The target was an S-adenosylmethionine decarboxylase proenzyme from the Patescibacteria group, or possibly one domain of it. Its binding site consisted mainly of β-strands and adjoining loops, with aromatic side chains lying beside acidic ones.

Target sequence: MITQRFHYIFDAWGISPKNLNNKKLVDSLLKDVSKICKMRIIGGPLVVQGMEYNPGISGFCIIDFSHISIHTFSGPGEVCVDIFSCKPFNPEEVKKYLLKKLKVKAKNLFFFQVNYPSRR

Starting nanobody (VHH) sequence: QVKLEESGGGLVQAGGSLRLSCAASGRDFSSYIVGWFRQTPGKERELVAAIMWNPGTTHYADSVKGRFTISRDNAKSTVYLQMNSLKPEDTAVYYCAAKRFGSGLAYWGPGTQVTVSS

A model of the two together, with the target as the first chain:
């Protein structure tokens, strides 16, 4: 049976920069997104502060079906969430959570499925 | 900076089709993520479809999957929304938005009305 890949990128903007240098925010985002996707964290979370020339917080965890990474960009006021999984999840539930948690409106969030090329 | 203008809206009967265009003027259009949003009175804008700078990375709202197709022509600095099998529920003002990573903001067109009659 061919293992499927479910890979989504979420990009939110218009977020107050002062809220984006917060390790606790990124830690909670990793844990909450994992729970929303109905997946178990089996490695991490690893949460680190970025360098002063690219300020923000980076977080990563291994889930039982691959990984989640999250980056905040405190300069421009942006958050990027990357979810890669061999198990399906509902990206609309992740969107609803991100809008509420980051206090942004739907017009300030893009999200995309990364399509993997099929065999020809 | 990029300036956006939508076209192609109008009145159409249910089951019909429309093609919206989002024409951009300004530099480096090919580096922008572009999305189509729609808005009905009293509601917030909702994302209908989005396309990254490569045509294989897209998103469609569940309510439009299989009926709408987003595409882009970077040579013409234009993004399209092909809307087939239109329903009265698709009636809204349609906006295009363009954003580049790291910019902190999006550029918006003024919107185009789509009205689907039963």

Residues were numbered sequentially along each chain, without an antibody numbering scheme. All structures and effects on binding were computed, and none was measured.

In the starting model, the binder's CDR1, CDR2 and framework covered target F110, F111 and F112, while CDR2 formed backbone hydrogen bonds with target Q113 and N115. CDR3 met target D11, W13 and E78. Each design was compared with the baseline, meaning the best design up to that point.

## Design 1: positions 33, 35 and 104

With the binder swaps I33->Q, G35->Q and G104->L, computed binding went down sharply. I33 had rested against target F110 and F112, G35 had grazed F110, and the G104 backbone had hydrogen-bonded to target E78. The variant could not be placed reliably, so its contacts were unknown. Polar amides beside the rings or crowding in CDR3 could have been responsible.

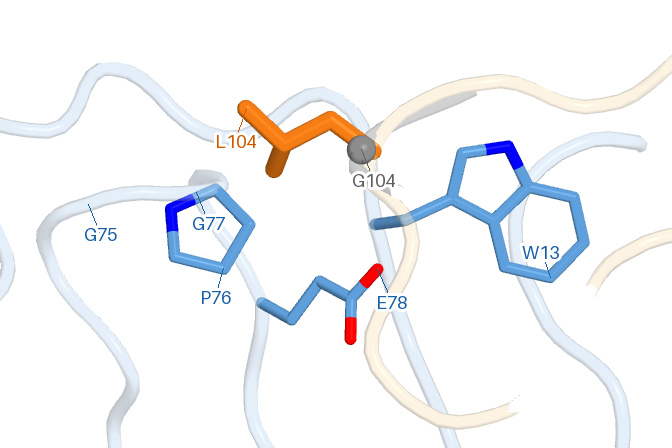
G104->L is overlaid on the earlier pose near target W13, P76 and E78, with the old side chain gray, the new one orange and target residues blue. Each close-up shows one of several predicted models, with close polar atoms joined by dashes; the text goes by what most predictions agree on, which may be fewer bonds.

## Design 2: position 102

The single CDR3 swap G102->W was predicted to diminish binding greatly. The glycine backbone had hydrogen-bonded to target E78, and no dependable complex emerged with tryptophan. The loop may have needed glycine's conformational freedom or lacked room for an indole ring.

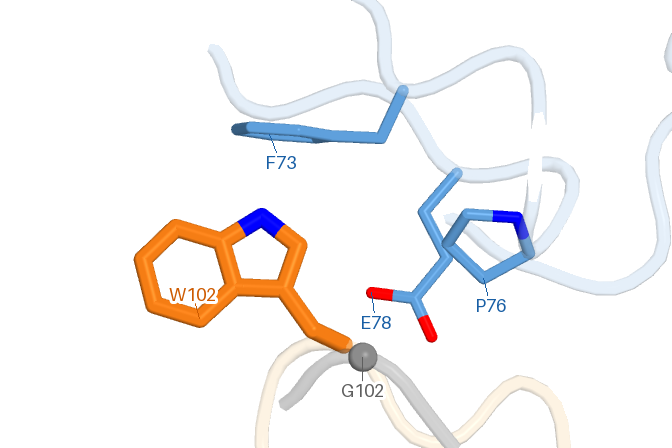
G102->W is shown with target F73, P76 and E78.

## Design 3: position 51

I51->L, in CDR2, came out ahead in the prediction and became the baseline. Both isomers made only glancing contact with target F112, but binder H59 gained a hydrogen bond to target E92. The benefit was therefore probably indirect, perhaps arising from a small adjustment of CDR2.

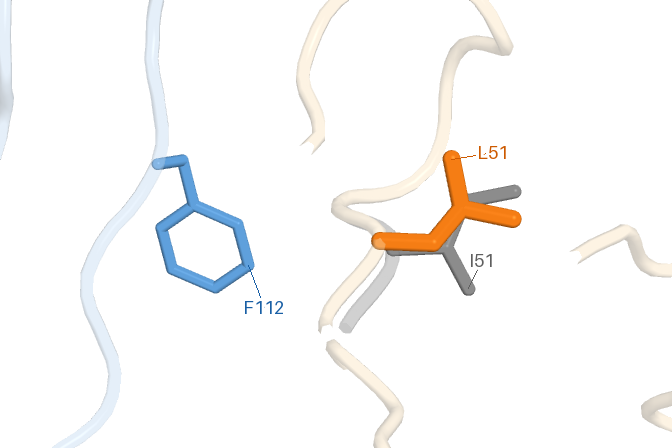
I51->L is shown beside target F112.

## Design 4: positions 52, 101 and 102

Combining M52->Y, F101->Y and G102->T made the modelled interface deteriorate severely. M52 had lain against target F112 and F101 against target D11, while G102 had bonded to target E78. No trustworthy arrangement remained. Losing G102 was a plausible cause, given design 2, although either tyrosine might also have interfered.

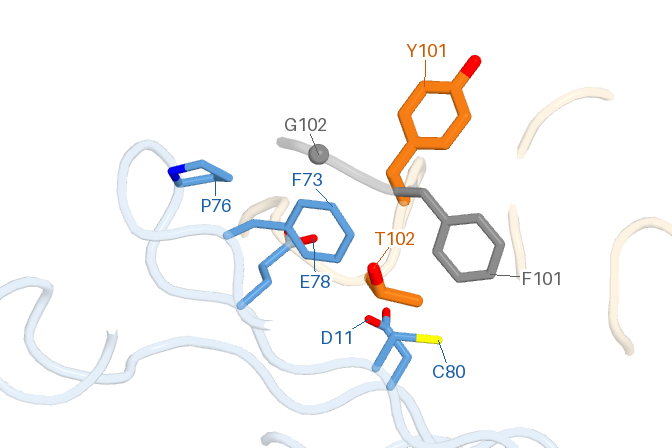
G102->T and F101->Y are overlaid on the earlier pose near target D11, F73 and E78.

## Design 5: position 106

The predicted effect of A106->L was strongly negative. This CDR3 alanine had sat against target W13, and the leucine variant had no well-defined placement. Although leucine generally suits aromatic surfaces, the space here may have accommodated little more than a methyl group.

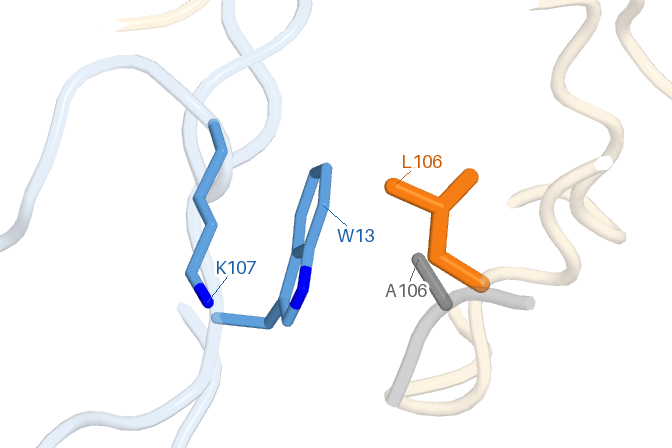
A106->L is shown with target W13 and K107.

## Design 6: positions 34 and 99

Computed binding went up with V34->W and K99->R, and both swaps entered the baseline. Like lysine, R99 formed salt bridges with target D11 and E78 and lay against target W13 and F110. W34 brushed target F112 as well as F110, while binder A50 lost a contact with F110. Arginine's broad, flat charged group may have suited this acidic and aromatic patch better, but neither swap was tested alone.

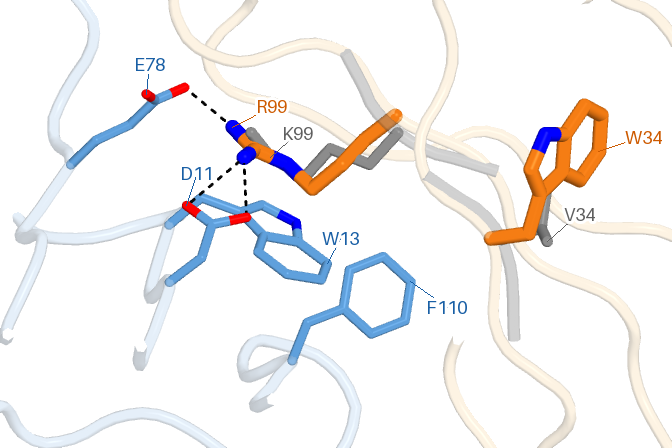
K99->R and V34->W are shown with target D11, W13, E78 and F110.

## Design 7: positions 56 and 105

The pair G56->Y and L105->F came out far behind in the prediction. G56 had made backbone hydrogen bonds with target N115, and L105 had only skimmed target W13. With the variant's position unresolved, the contacts did not reveal which new ring was poorly tolerated.

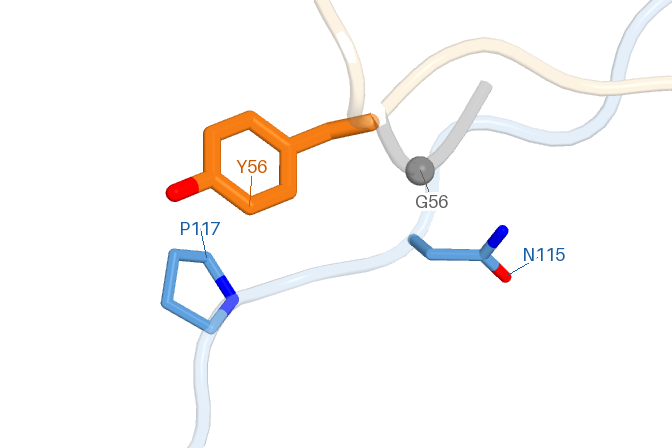
G56->Y is shown beside target N115 and P117.

## Design 8: position 33

I33->K sent computed binding steeply down. Isoleucine had provided a hydrophobic partner for target F110 and F112, whereas lysine gave no credible complex. Burying a charge against these rings was probably costly, an interpretation also consistent with the polar glutamine in design 1.

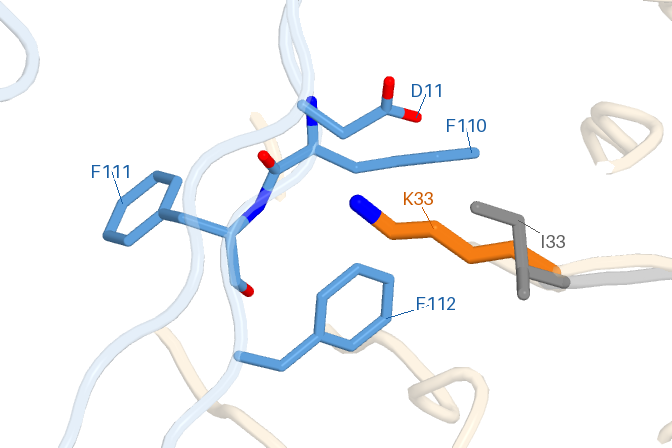
I33->K is overlaid on the earlier pose near target D11, F110 and F112.

## Design 9: positions 50 and 101

Together, A50->L and F101->H were predicted to diminish binding substantially. A50 had contacted target F112, and F101 had contacted target D11. The new geometry was uncertain. Leucine might have overfilled the space by the target ring, or histidine might have been a poor substitute for the more hydrophobic phenylalanine.

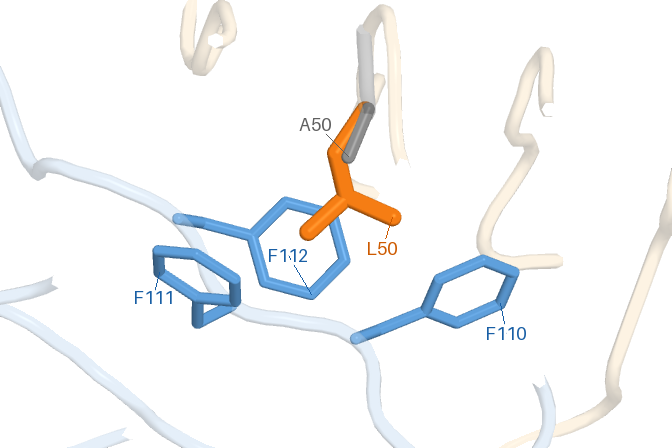
A50->L is overlaid on the earlier pose beside target F110, F111 and F112.

## Design 10: positions 101 and 104

After F101->L and G104->Y, the modelled interface deteriorated markedly. The original residues had met target D11 and E78, respectively, and the variant found no convincing orientation. As in design 1, a large side chain at position 104 may have disturbed the backbone hydrogen bond, though the loss of the F101 ring could also have mattered.

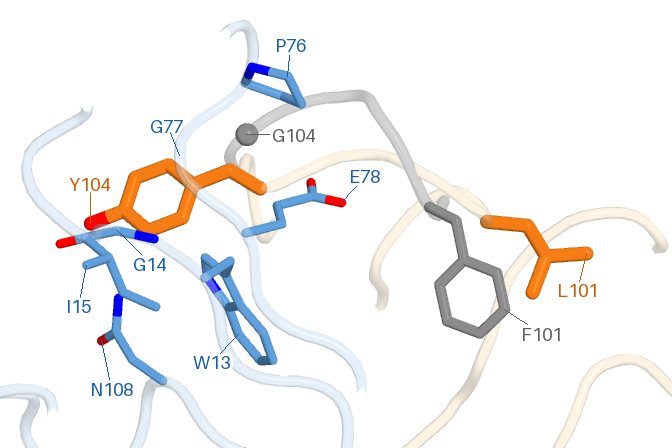
G104->Y and F101->L are overlaid on the earlier pose near target W13, P76 and E78.

## Design 11: positions 52 and 106

M52->I with A106->T had a large negative predicted effect. Methionine had reached target I9 and F112, and alanine had adjoined target W13. No reliable new contacts could be assigned. Both replacements branch close to the backbone, which may have fitted poorly where a flexible chain and a small one had been.

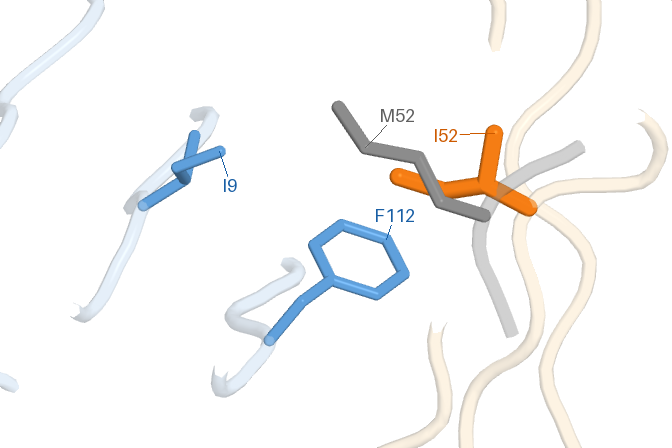
M52->I is overlaid on the earlier pose with target I9 and F112.

## Design 12: positions 33, 34 and 56

The modelled interface improved with I33->L, W34->V and G56->L, making this design the baseline. L33 preserved hydrophobic contact with target F110 and F112, and the restored V34 lightly touched F110. L56 kept the backbone hydrogen bonds to target N115 and added packing against target P117. That nonpolar contact offered a plausible explanation, although the swaps were not separated. Tryptophan at position 34 was evidently dispensable in this setting.

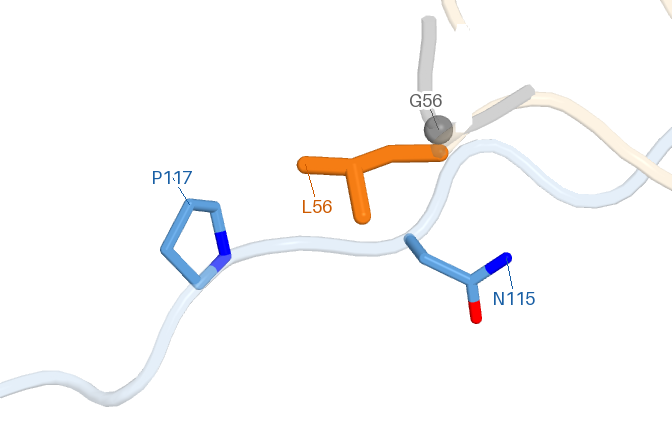
G56->L is shown with target N115 and P117.

## Design 13: positions 51, 101 and 102

Computed binding went down heavily with L51->F, F101->M and G102->N. L51 had scarcely met target F112, while F101 and G102 had engaged target D11 and E78. The variant lacked a dependable placement. Replacing G102 again offered an explanation, but the other swaps could not be excluded.

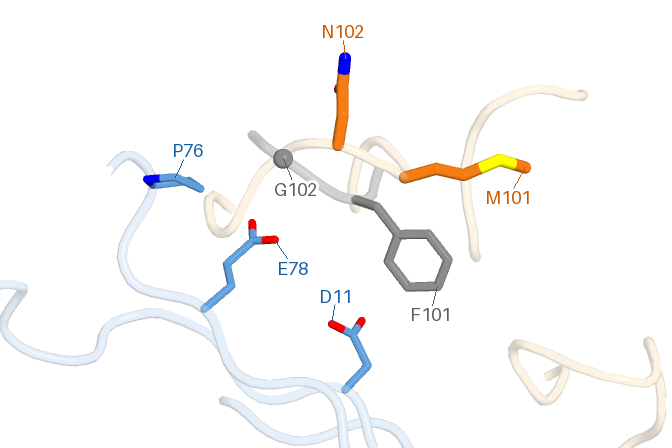
F101->M and G102->N are overlaid on the earlier pose near target D11, P76 and E78.

## Design 14: positions 99 and 104

The design carrying R99->K and G104->S came out well behind in the prediction. R99 had bridged target D11 and E78, and G104 had bonded to E78; the new contacts were indeterminate. Because lysine had made the same salt bridges in earlier baselines, suspicion fell more on serine, suggesting that even a small side chain might disrupt position 104.

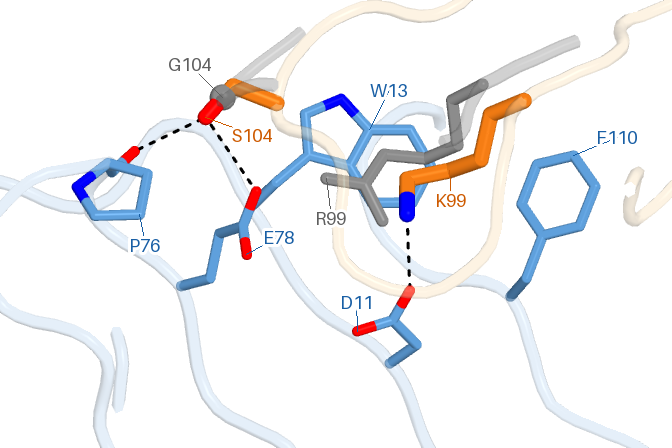
R99->K and G104->S are shown with target D11, W13, E78 and F110.

## Design 15: positions 35, 57 and 97

G35->N, T57->Y and A97->S were jointly predicted to diminish binding greatly. T57 had nestled against target F112 and V114, while G35 and A97 had bordered target F110. The model gave no secure complex. Added polarity near F110 or the bulk of tyrosine could have disturbed this hydrophobic surface.

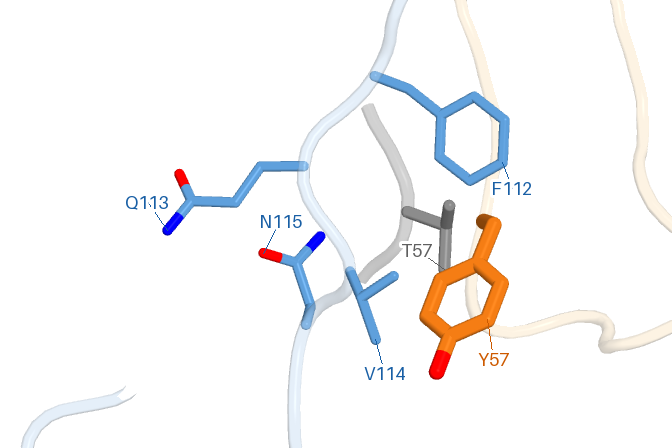
T57->Y is shown with target F112, Q113, V114 and N115.

## Design 16: positions 52, 56 and 106

For M52->W, L56->Q and A106->Q, the predicted effect was strongly negative. M52 had packed against target I9 and F112, L56 against target P117, and A106 against target W13. The variant could not be positioned with confidence. Crowding at positions 52 and 106, or poorer nonpolar contact at 56, may have contributed.

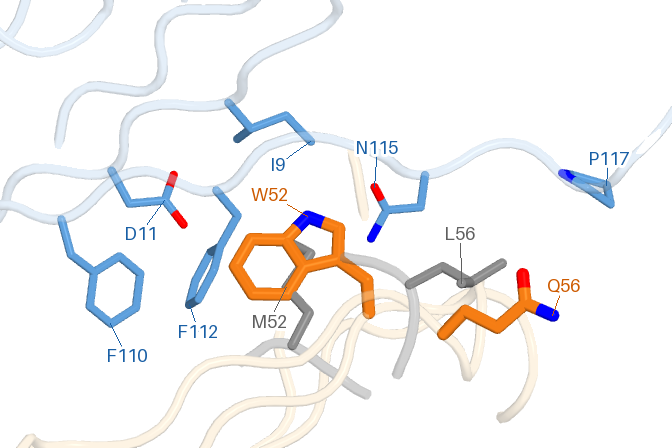
M52->W and L56->Q are shown with target I9, F112, N115 and P117.

## What the predictions favored

Design 12 was the best overall and came out far ahead of the start in the prediction, with a confidently modelled interface. It retained I33->L, I51->L, G56->L and K99->R.

Final nanobody sequence: QVKLEESGGGLVQAGGSLRLSCAASGRDFSSYLVGWFRQTPGKERELVAALMWNPLTTHYADSVKGRFTISRDNAKSTVYLQMNSLKPEDTAVYYCAARRFGSGLAYWGPGTQVTVSS

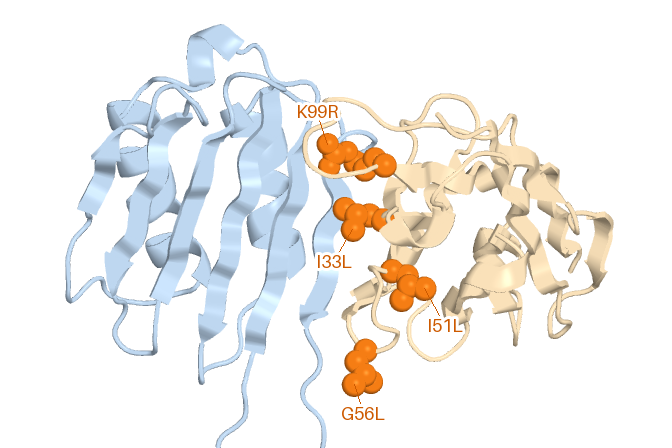
The final complex is shown with the target pale blue, the binder pale orange and the side chains differing from the start as orange spheres.

The predictions favored a hydrophobic cover over target F110 to F112, supplied by binder L33, F37, L47, a small A50 and a flexible M52, with L51 probably helping indirectly. Alongside it, the backbones of binder T58 and L56 paired with target Q113 and N115, the L56 side chain reached target P117, and binder H59 bonded to target E92.

At target D11, W13 and E78, the models favored a long, positive side chain at binder position 99, arginine in the best design. The following loop retained F101, offered backbone hydrogen bonds from G102, S103 and G104 to target E78, and placed the small A106 against target W13.

Single swaps argued most directly against a positive charge at binder position 33 and bulk at 102 or 106. Replacements of G35, A50, M52, T57, F101 or G104 were also disfavored, although that evidence came only from combined swaps.